The starting design is a nanobody modeled against the ribonuclease P protein component from the Parcubacteria group. Its structures and binding outcomes, and those of its variants, are predictions from computed complexes, not measurements.

Target sequence: MISKNRRIPRELFKPLLESRKYFNSAHFSLRIAKAETPRLTISVSKKVSKKAVVRNKIRRRVYSAVHNLMPELSDNLFLLIAKAGSENIKGQDLKDELVELLKKV

Starting nanobody, numbered sequentially rather than by an antibody scheme: QVQLVESGGGLVQAGGSLRLSCAASGIIVSLVDTGWYRQAPGKERELVAGIVSALDEPYYADSVKGRFTISRDNAKNTVYLQMNSLKPEDTAVYYCAAPREGSSTWSYWGQGTQVTVSS

Folding the sequences together gives this model.
């Protein structure tokens, strides 16, 4: 398991709490905060699955799907929030959904 | 019918401690961001501490880091701010805030509780 326990820098917590940008797709929500370098983090709560192995699988799929998109991201924190049912999307369908969601920025 | 009710403020000498409480109804505090703001006379309201719900991680302003602790008791649907090593500069009205579910806009505010720190 690759842990994405990257801590969000403290300077991004305040803008994130006061952010007004919130976008949705079928399986994810996206919150944006201004940052000096692009950062992407995925949150998967126990409301999506009580099983840690499932939550970690979702995280790995998301990071894999967006890996090649990272150089194209603007100078923002991109906080993805998994919704119920996100354990069922993978592969190209997942990548296509995330590309469409990120384009709304 | 969302209500946020702050309590626990008062007068305390510098170096003392207070614990603020924010009892919530009409929302579930574990599902939304929560925050404590303060406003000193003649100053703008500022975010002192908050919880980014999606990350379940606290934020603290630099002026209070190491002295203040935000927490939640989900069974009581209550948010706390433990304030230690209080300074006169912490004197303010403290407000609990929360957004509508699914929104980042702080839609709901309590009426505030006064904290006064004497030197």
């Amino acid at each position: 398991m690759i842990s994405k326990n990257r801590r969000i820098p403290r300077e991004l917590f305040k803008p994130l709490l006061e952010s007004r940008k919130y976008f949705n797709s079928a399986h994810f929500s996206l919150r944006i905060a201004k940052a000096e370098t692009p950062r992407l983090t995925i949150s998967v709560s126990k409301k999506v699955s009580k099983k840690a192995v499932v939550r970690n699988k979702i995280r790995r799929r998301v990071y894999s799907a967006v890996h090649n998109l990272m150089p194209e991201l603007s100078d923002n924190l991109f906080l993805l929030i998994a919704k119920a049912g996100s354990e069922n999307i993978k592969g190209q369908d997942l990548k296509d959904e995330l590309v469409e969601l990120l384009k709304k920025v | 019918q969302v209500q946020l009710v702050e309590s626990g403020g008062g007068l305390v000498q510098a170096g003392g401690s207070l614990r603020l409480s924010c009892a919530a109804s009409g929302i579930i505090v574990s599902l939304v961001d929560t925050g404590w703001y303060r406003q000193a006379p003649g100053k703008e309201r500022e975010l002192v501490a908050g919880i980014v719900s999606a990350l379940d991680e606290p934020y603290y302003a630099d002026s209070v880091k190491g002295r203040f602790t935000i927490s939640r008791d989900n069974a009581k649907n209550t948010v706390y701010l433990q304030m230690n090593s209080l300074k006169p500069e912490d004197t303010a009205v403290y407000y609990c805030a929360a957004p509508r579910e699914g929104s980042s806009t702080w839609s709901y505010w309590g009426q505030g509780t006064q904290v006064t720190v004497s030197s």

The binder gathers Asp33, Leu47, Val52, Tyr59 and Trp106 around Leu17, on a target helix. In CDR2, Ala54 and Leu55 reach the target's strands. In CDR1, Asp33 forms a salt bridge with target Arg31, while CDR3 hydrogen-bonds to the target backbone at Leu17 and Ser19. This design is the first incumbent, the best so far, on which replacements are made.

With L31F and Y59H, the binder is predicted to fall far short of the incumbent. Binder Leu31 originally rests against target Lys47, and Tyr59 covers target Phe13, Lys14 and Leu17. Histidine would offer that helix less nonpolar surface, but the variant cannot be placed reliably, and neither replacement can be blamed alone.

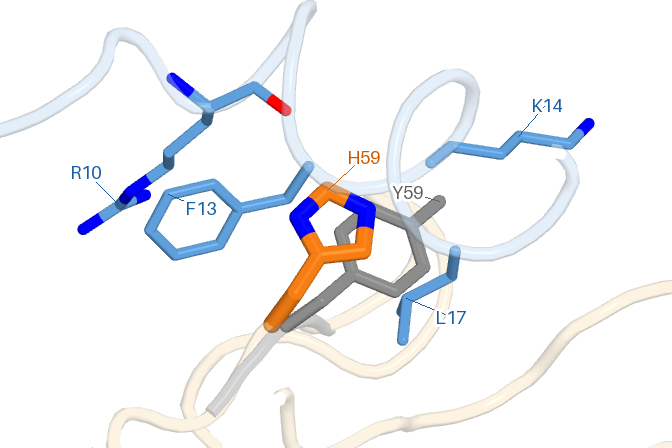
Y59H laid onto the earlier pose, with the old side chain gray, the new one orange, and target Arg10, Phe13, Lys14 and Leu17 blue. The close-ups each come from a single predicted structure, whose polar contacts are dashed; some don't hold up in repeat predictions, and the text doesn't count them.

V52N is expected to make a looser binder than the incumbent. The CDR2 valine lies against target Leu16 and Leu17. No dependable pose emerges for asparagine, though a polar amide would plausibly be costly to bury among leucines that cannot replace its hydrogen bonds to water.

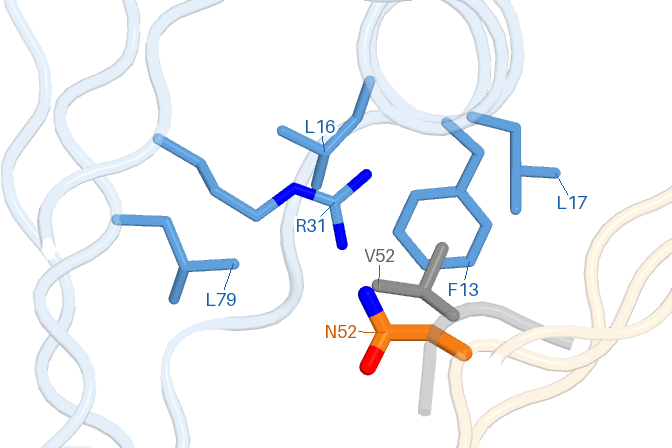
V52N on the earlier pose, with target Phe13, Leu16 and Leu17.

Once G102F is in the sequence, predicted affinity is much lower. Gly102, in CDR3, only grazes target Tyr22. A phenyl ring may crowd the loop, or the loop may need glycine's flexibility; the variant's placement is too uncertain to tell.

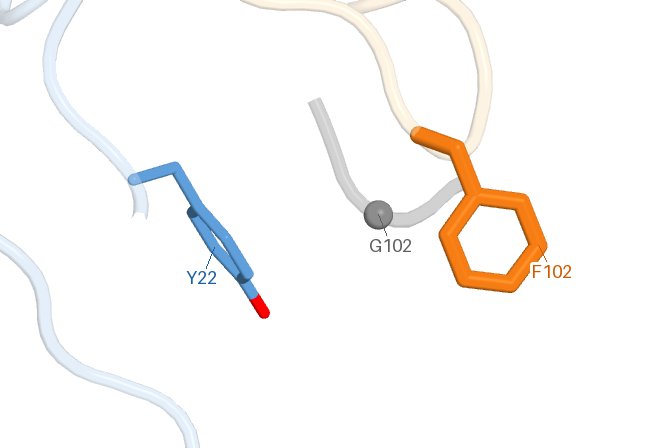
G102F on the earlier pose, with target Tyr22.

For modeled binding, the pair V52I and T105G is beneficial, and both are carried forward. Binder Ile52 keeps target Leu17 and trades Leu16 for Phe13. Whereas Thr105 has no lasting contact, Gly105 hydrogen-bonds through its backbone to target Arg20, which binder Pro99 now also meets. Fuller nonpolar packing and a closer CDR3 approach could each contribute.

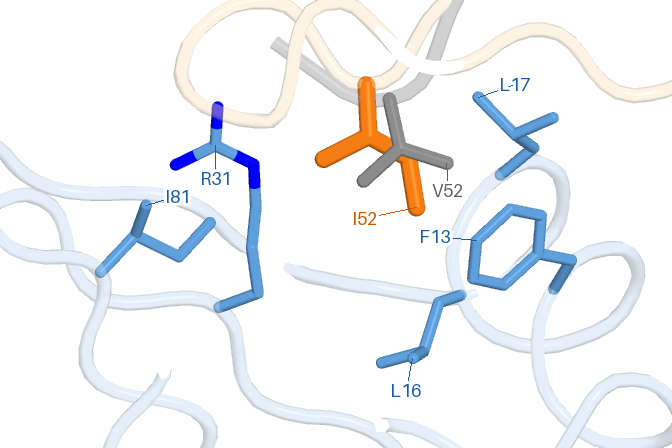
V52I in the new pose, with target Phe13, Leu16 and Leu17.

Assessed with P58T, S103R and S104P, the binder far outperforms the incumbent in prediction and takes its place. Binder position 58 stays peripheral, but Arg103 settles against target Tyr22, which serine only brushes. Pro104 exchanges a hydrogen bond to the target's Ser19 backbone for packing against Arg20, Tyr22 and Arg31. Binder Leu55 regains target Leu79, while Asp33, Pro99 and Gly105 give up interactions with target Arg20. A broader, perhaps stiffer CDR3 surface seems to outweigh those losses.

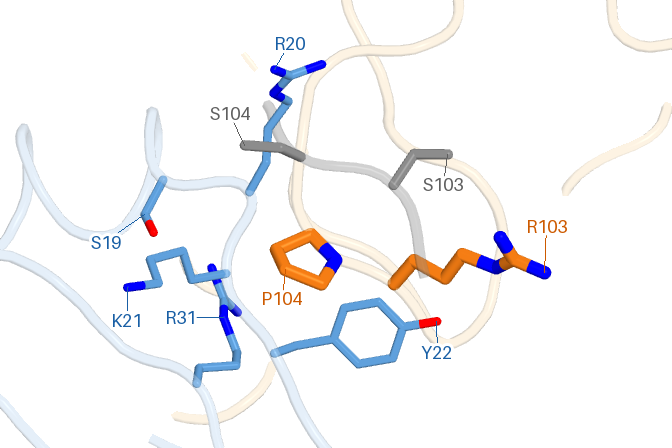
S104P and S103R in the new pose, with target Arg20, Tyr22 and Arg31.

R103Y likely loosens binding, according to the models. Arginine lies against target Tyr22, whereas the new tyrosine finds no stable partner, and binder Pro104 loses that ring too. Since the replacement stands alone, it suggests that Arg103 also helps seat its neighbor.

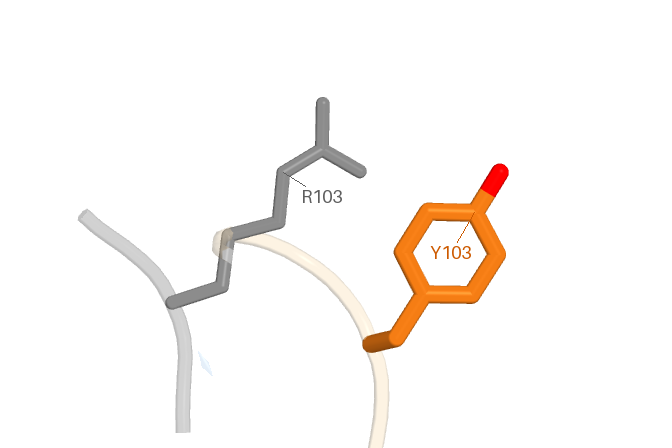
R103Y in the new pose, with no target residue near enough to draw.

With A54Y and Y59D in place, computed affinity drops. Binder Ala54 touches target Ile81 and hydrogen-bonds through its backbone to Ser43; tyrosine engages both and adds Leu17 and Leu79, but in a different pose. Binder Asp59 abandons the helix packing of Tyr59 and brings a negative charge near target Glu18. That loss and repulsion may outweigh anything gained at position 54.

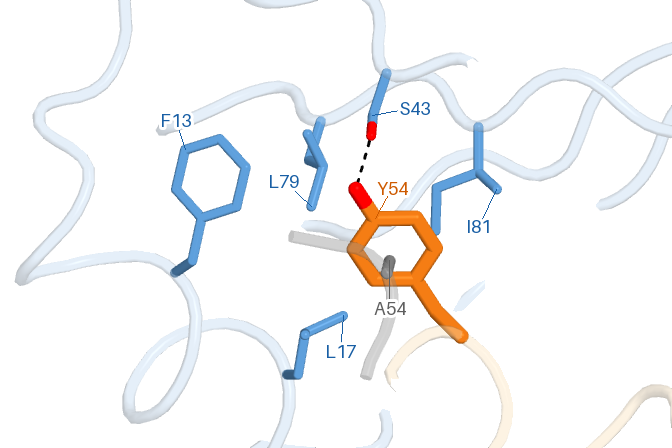
A54Y among target Leu17, Ser43, Leu79 and Ile81.

As far as predicted binding goes, L31N is beneficial, and this design becomes the incumbent. The binder's leucine merely leans on target Lys47, while asparagine hydrogen-bonds to it. An amide oxygen can accept a bond from lysine's charged tip, which probably suits this loop site better than hydrocarbon does.

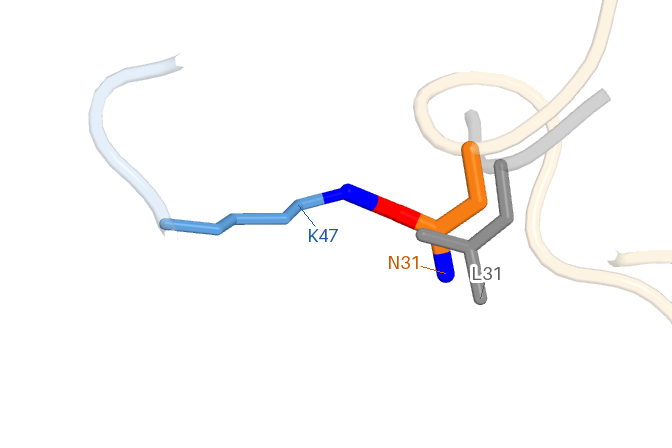
L31N beside target Lys47.

The design carrying N31D and G105I is computed to underperform the incumbent. Binder Asp31 turns the hydrogen bond with target Lys47 into a salt bridge with packing. Ile105, however, loses glycine's light touch on target Ser19 and Arg20, and binder Pro104 also parts from Arg20. A branched side chain may disturb CDR3, so the worth of the salt bridge itself remains unknown.

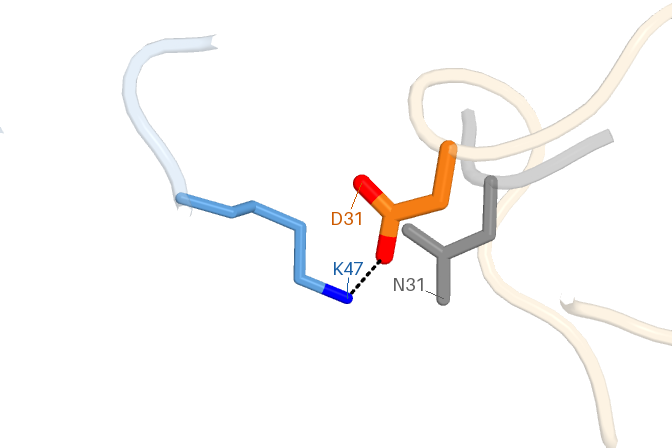
N31D beside target Lys47.

T58Q with R103Y is predicted to give a much looser binder. Glutamine, like threonine, only skims target Arg10 and Phe13. Tyr103 forfeits both the packing and the hydrogen bond that the incumbent's arginine makes with target Tyr22, and binder Pro104 leaves target Tyr22 and Arg31. This echoes R103Y alone, although glutamine may add to the cost.

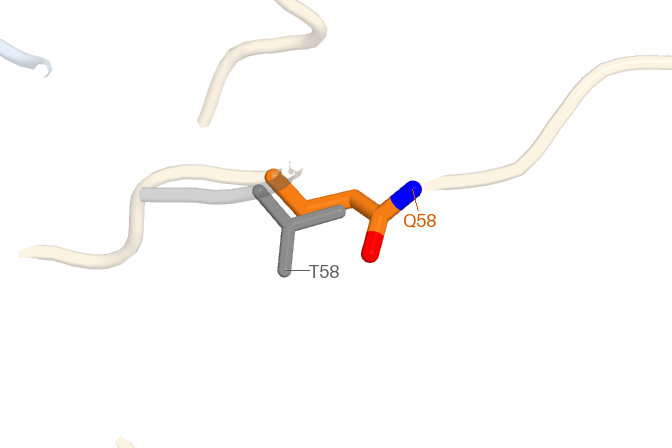
T58Q, with no target residue near enough to draw.

Once A54L, Y59M and R103S are introduced, expected affinity falls sharply. Binder Leu54 keeps target Ile81 but loses the backbone bond to Ser43, while Met59 covers the same helix residues as tyrosine. Ser103 releases target Tyr22. New salt bridges, from binder Asp33 to target Arg20 and binder Asp56 to target Lys47, apparently fail to compensate.

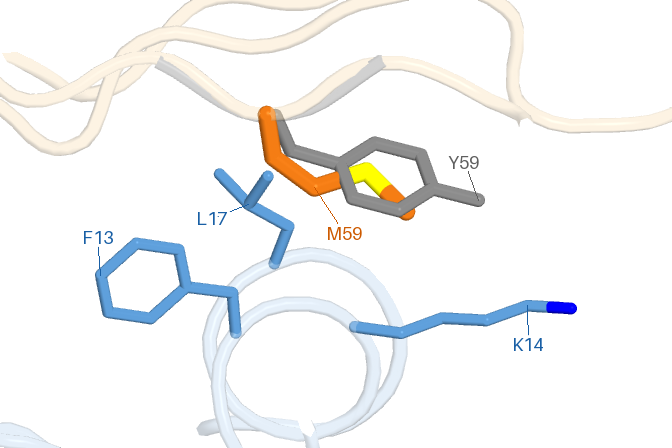
Y59M in the new pose, with target Phe13, Lys14 and Leu17.

For computed binding, T58G is strongly detrimental. Both residues make only glancing contact with target Arg10 and Phe13, so local contacts do not explain the result. Farther away, binder Arg103 loses target Tyr22 and Pro104 loses target Arg20. Added flexibility in CDR2 may alter how the rest of the binder sits.

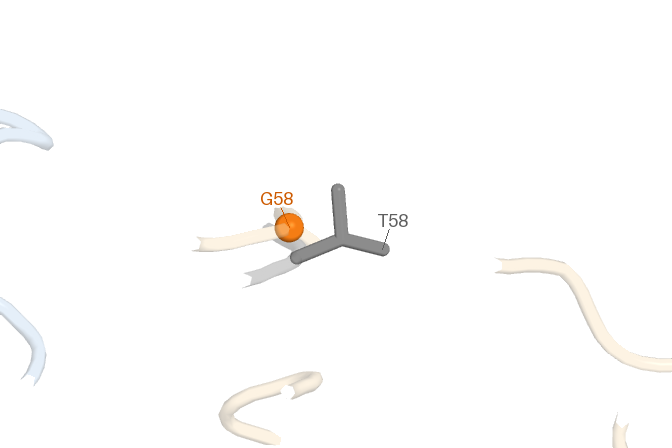
T58G, with no target residue within drawing distance.

Given G50A, L55Y and R103Q, the binder trails far behind the incumbent in prediction. Ala50 gains packing against target Leu17. Tyr55 swaps leucine's packing on target Ile8 and Leu79 for Phe13, Ser43 and Ile81, and hydrogen-bonds to the Ile8 backbone. Gln103 scarcely reaches target Tyr22. The pose shifts and binder Ala54 loses its bond to target Ser43, suggesting that the new contacts come at the expense of established ones.

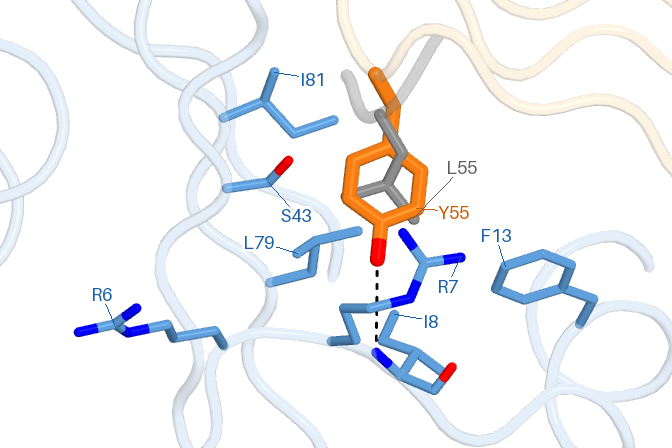
L55Y in the new pose, with target Ile8, Phe13, Ser43 and Ile81.

Y59Q and R103V together are expected to loosen binding greatly. Gln59 only brushes target Lys14 and Glu18, where tyrosine spans the helix, and Val103 lacks arginine's hold on target Tyr22. The binder shifts, and its framework Tyr37 loses a hydrogen bond to target Glu18. Weakening CDR2 and CDR3 at once plausibly unseats it.

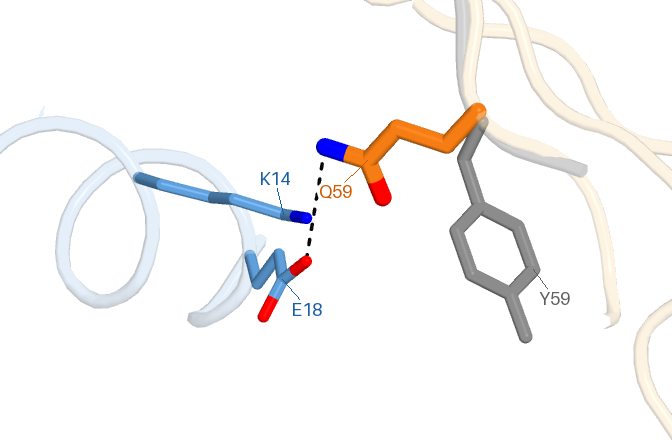
Y59Q in the new pose, with target Lys14 and Glu18.

With D33N and L55I in the sequence, modeled affinity is far lower. Neutral Asn33 still meets target Leu17 but cannot form the salt bridge to Arg31. Ile55 keeps target Ile8 and exchanges Leu79 for Phe13. In CDR3, Arg103 loses target Tyr22 and Pro104 loses target Arg31. Either the missing charge or the altered branching could be responsible.

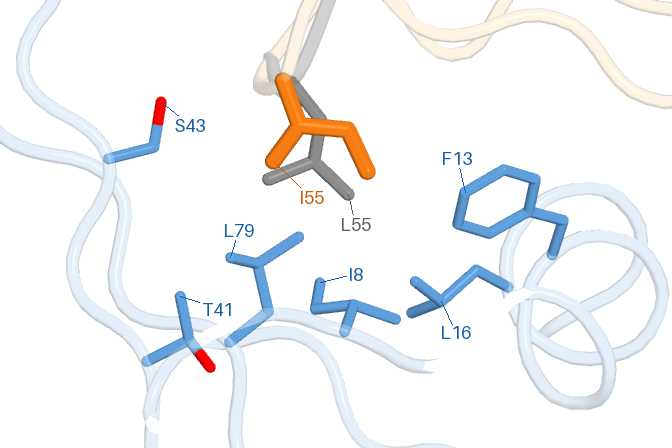
L55I among target Ile8, Phe13, Leu16 and Leu79.

In terms of predicted binding, I51L with P104S is highly detrimental. Binder position 51 hardly contacts target Leu17 either way. Ser104 keeps target Arg20 and bonds to the Lys21 backbone, but lacks proline's packing on Tyr22 and Arg31. Binder Arg103 also loses Tyr22, consistent with proline holding the loop in shape.

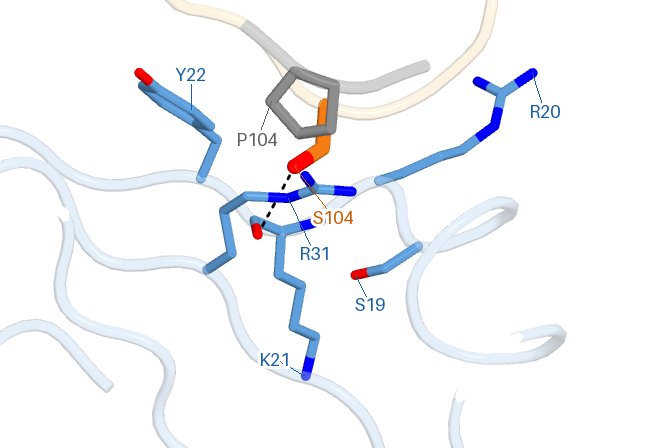
P104S with target Arg20, Lys21, Tyr22 and Arg31.

Assessed with D33E and E57G, the binder is predicted to underperform the incumbent by a wide margin. Glu33 preserves the contact with target Leu17 and the salt bridge to Arg31, while Gly57 largely gives up glutamate's packing on target Phe13. Binder Ile52 loses target Leu16, and Arg103 its hydrogen bond to target Tyr22. The longer acid, the lost packing or both may account for the decline.

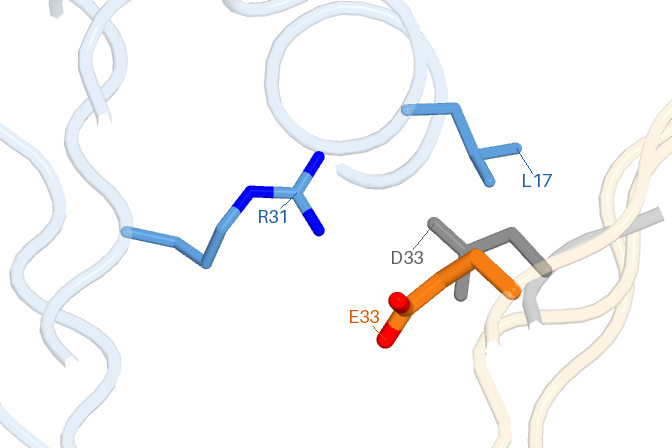
D33E with target Leu17 and Arg31.

The best design overall carries L31N, V52I, P58T, S103R, S104P and T105G. It is predicted to bind far better than the start, through a confidently modeled interface.

Final sequence: QVQLVESGGGLVQAGGSLRLSCAASGIIVSNVDTGWYRQAPGKERELVAGIISALDETYYADSVKGRFTISRDNAKNTVYLQMNSLKPEDTAVYYCAAPREGRPGWSYWGQGTQVTVSS

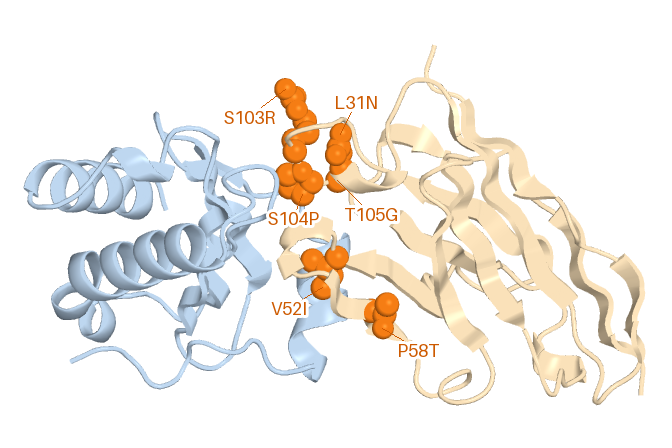
The final complex, with the target pale blue, the binder pale orange and side chains that differ from the start as orange spheres.

The predictions favor a binder that covers the target helix around Phe13 and Leu17 with nonpolar and aromatic surface, supplied by Leu47, Ile52, Tyr59 and Trp106, with Glu57 alongside. They favor a small Ala54, whose backbone bonds to target Ser43, and Leu55 against target Ile8 and Leu79. Polar partners complete this face: binder Asn31 for target Lys47, Asp33 for target Arg31, and Tyr37 for target Glu18. In CDR3, the preference is for Arg103 and Pro104 together against target Tyr22, flanked by glycines.

Single replacements argue against asparagine at binder position 52, glycine at 58, phenylalanine at 102 and tyrosine at 103. Combined replacements caution, less specifically, against enlarging positions 54, 55 or 105 and against replacing Asp33 or Tyr59. Above all, the predictions favor keeping both the target helix and Tyr22 engaged over adding contacts that disturb either.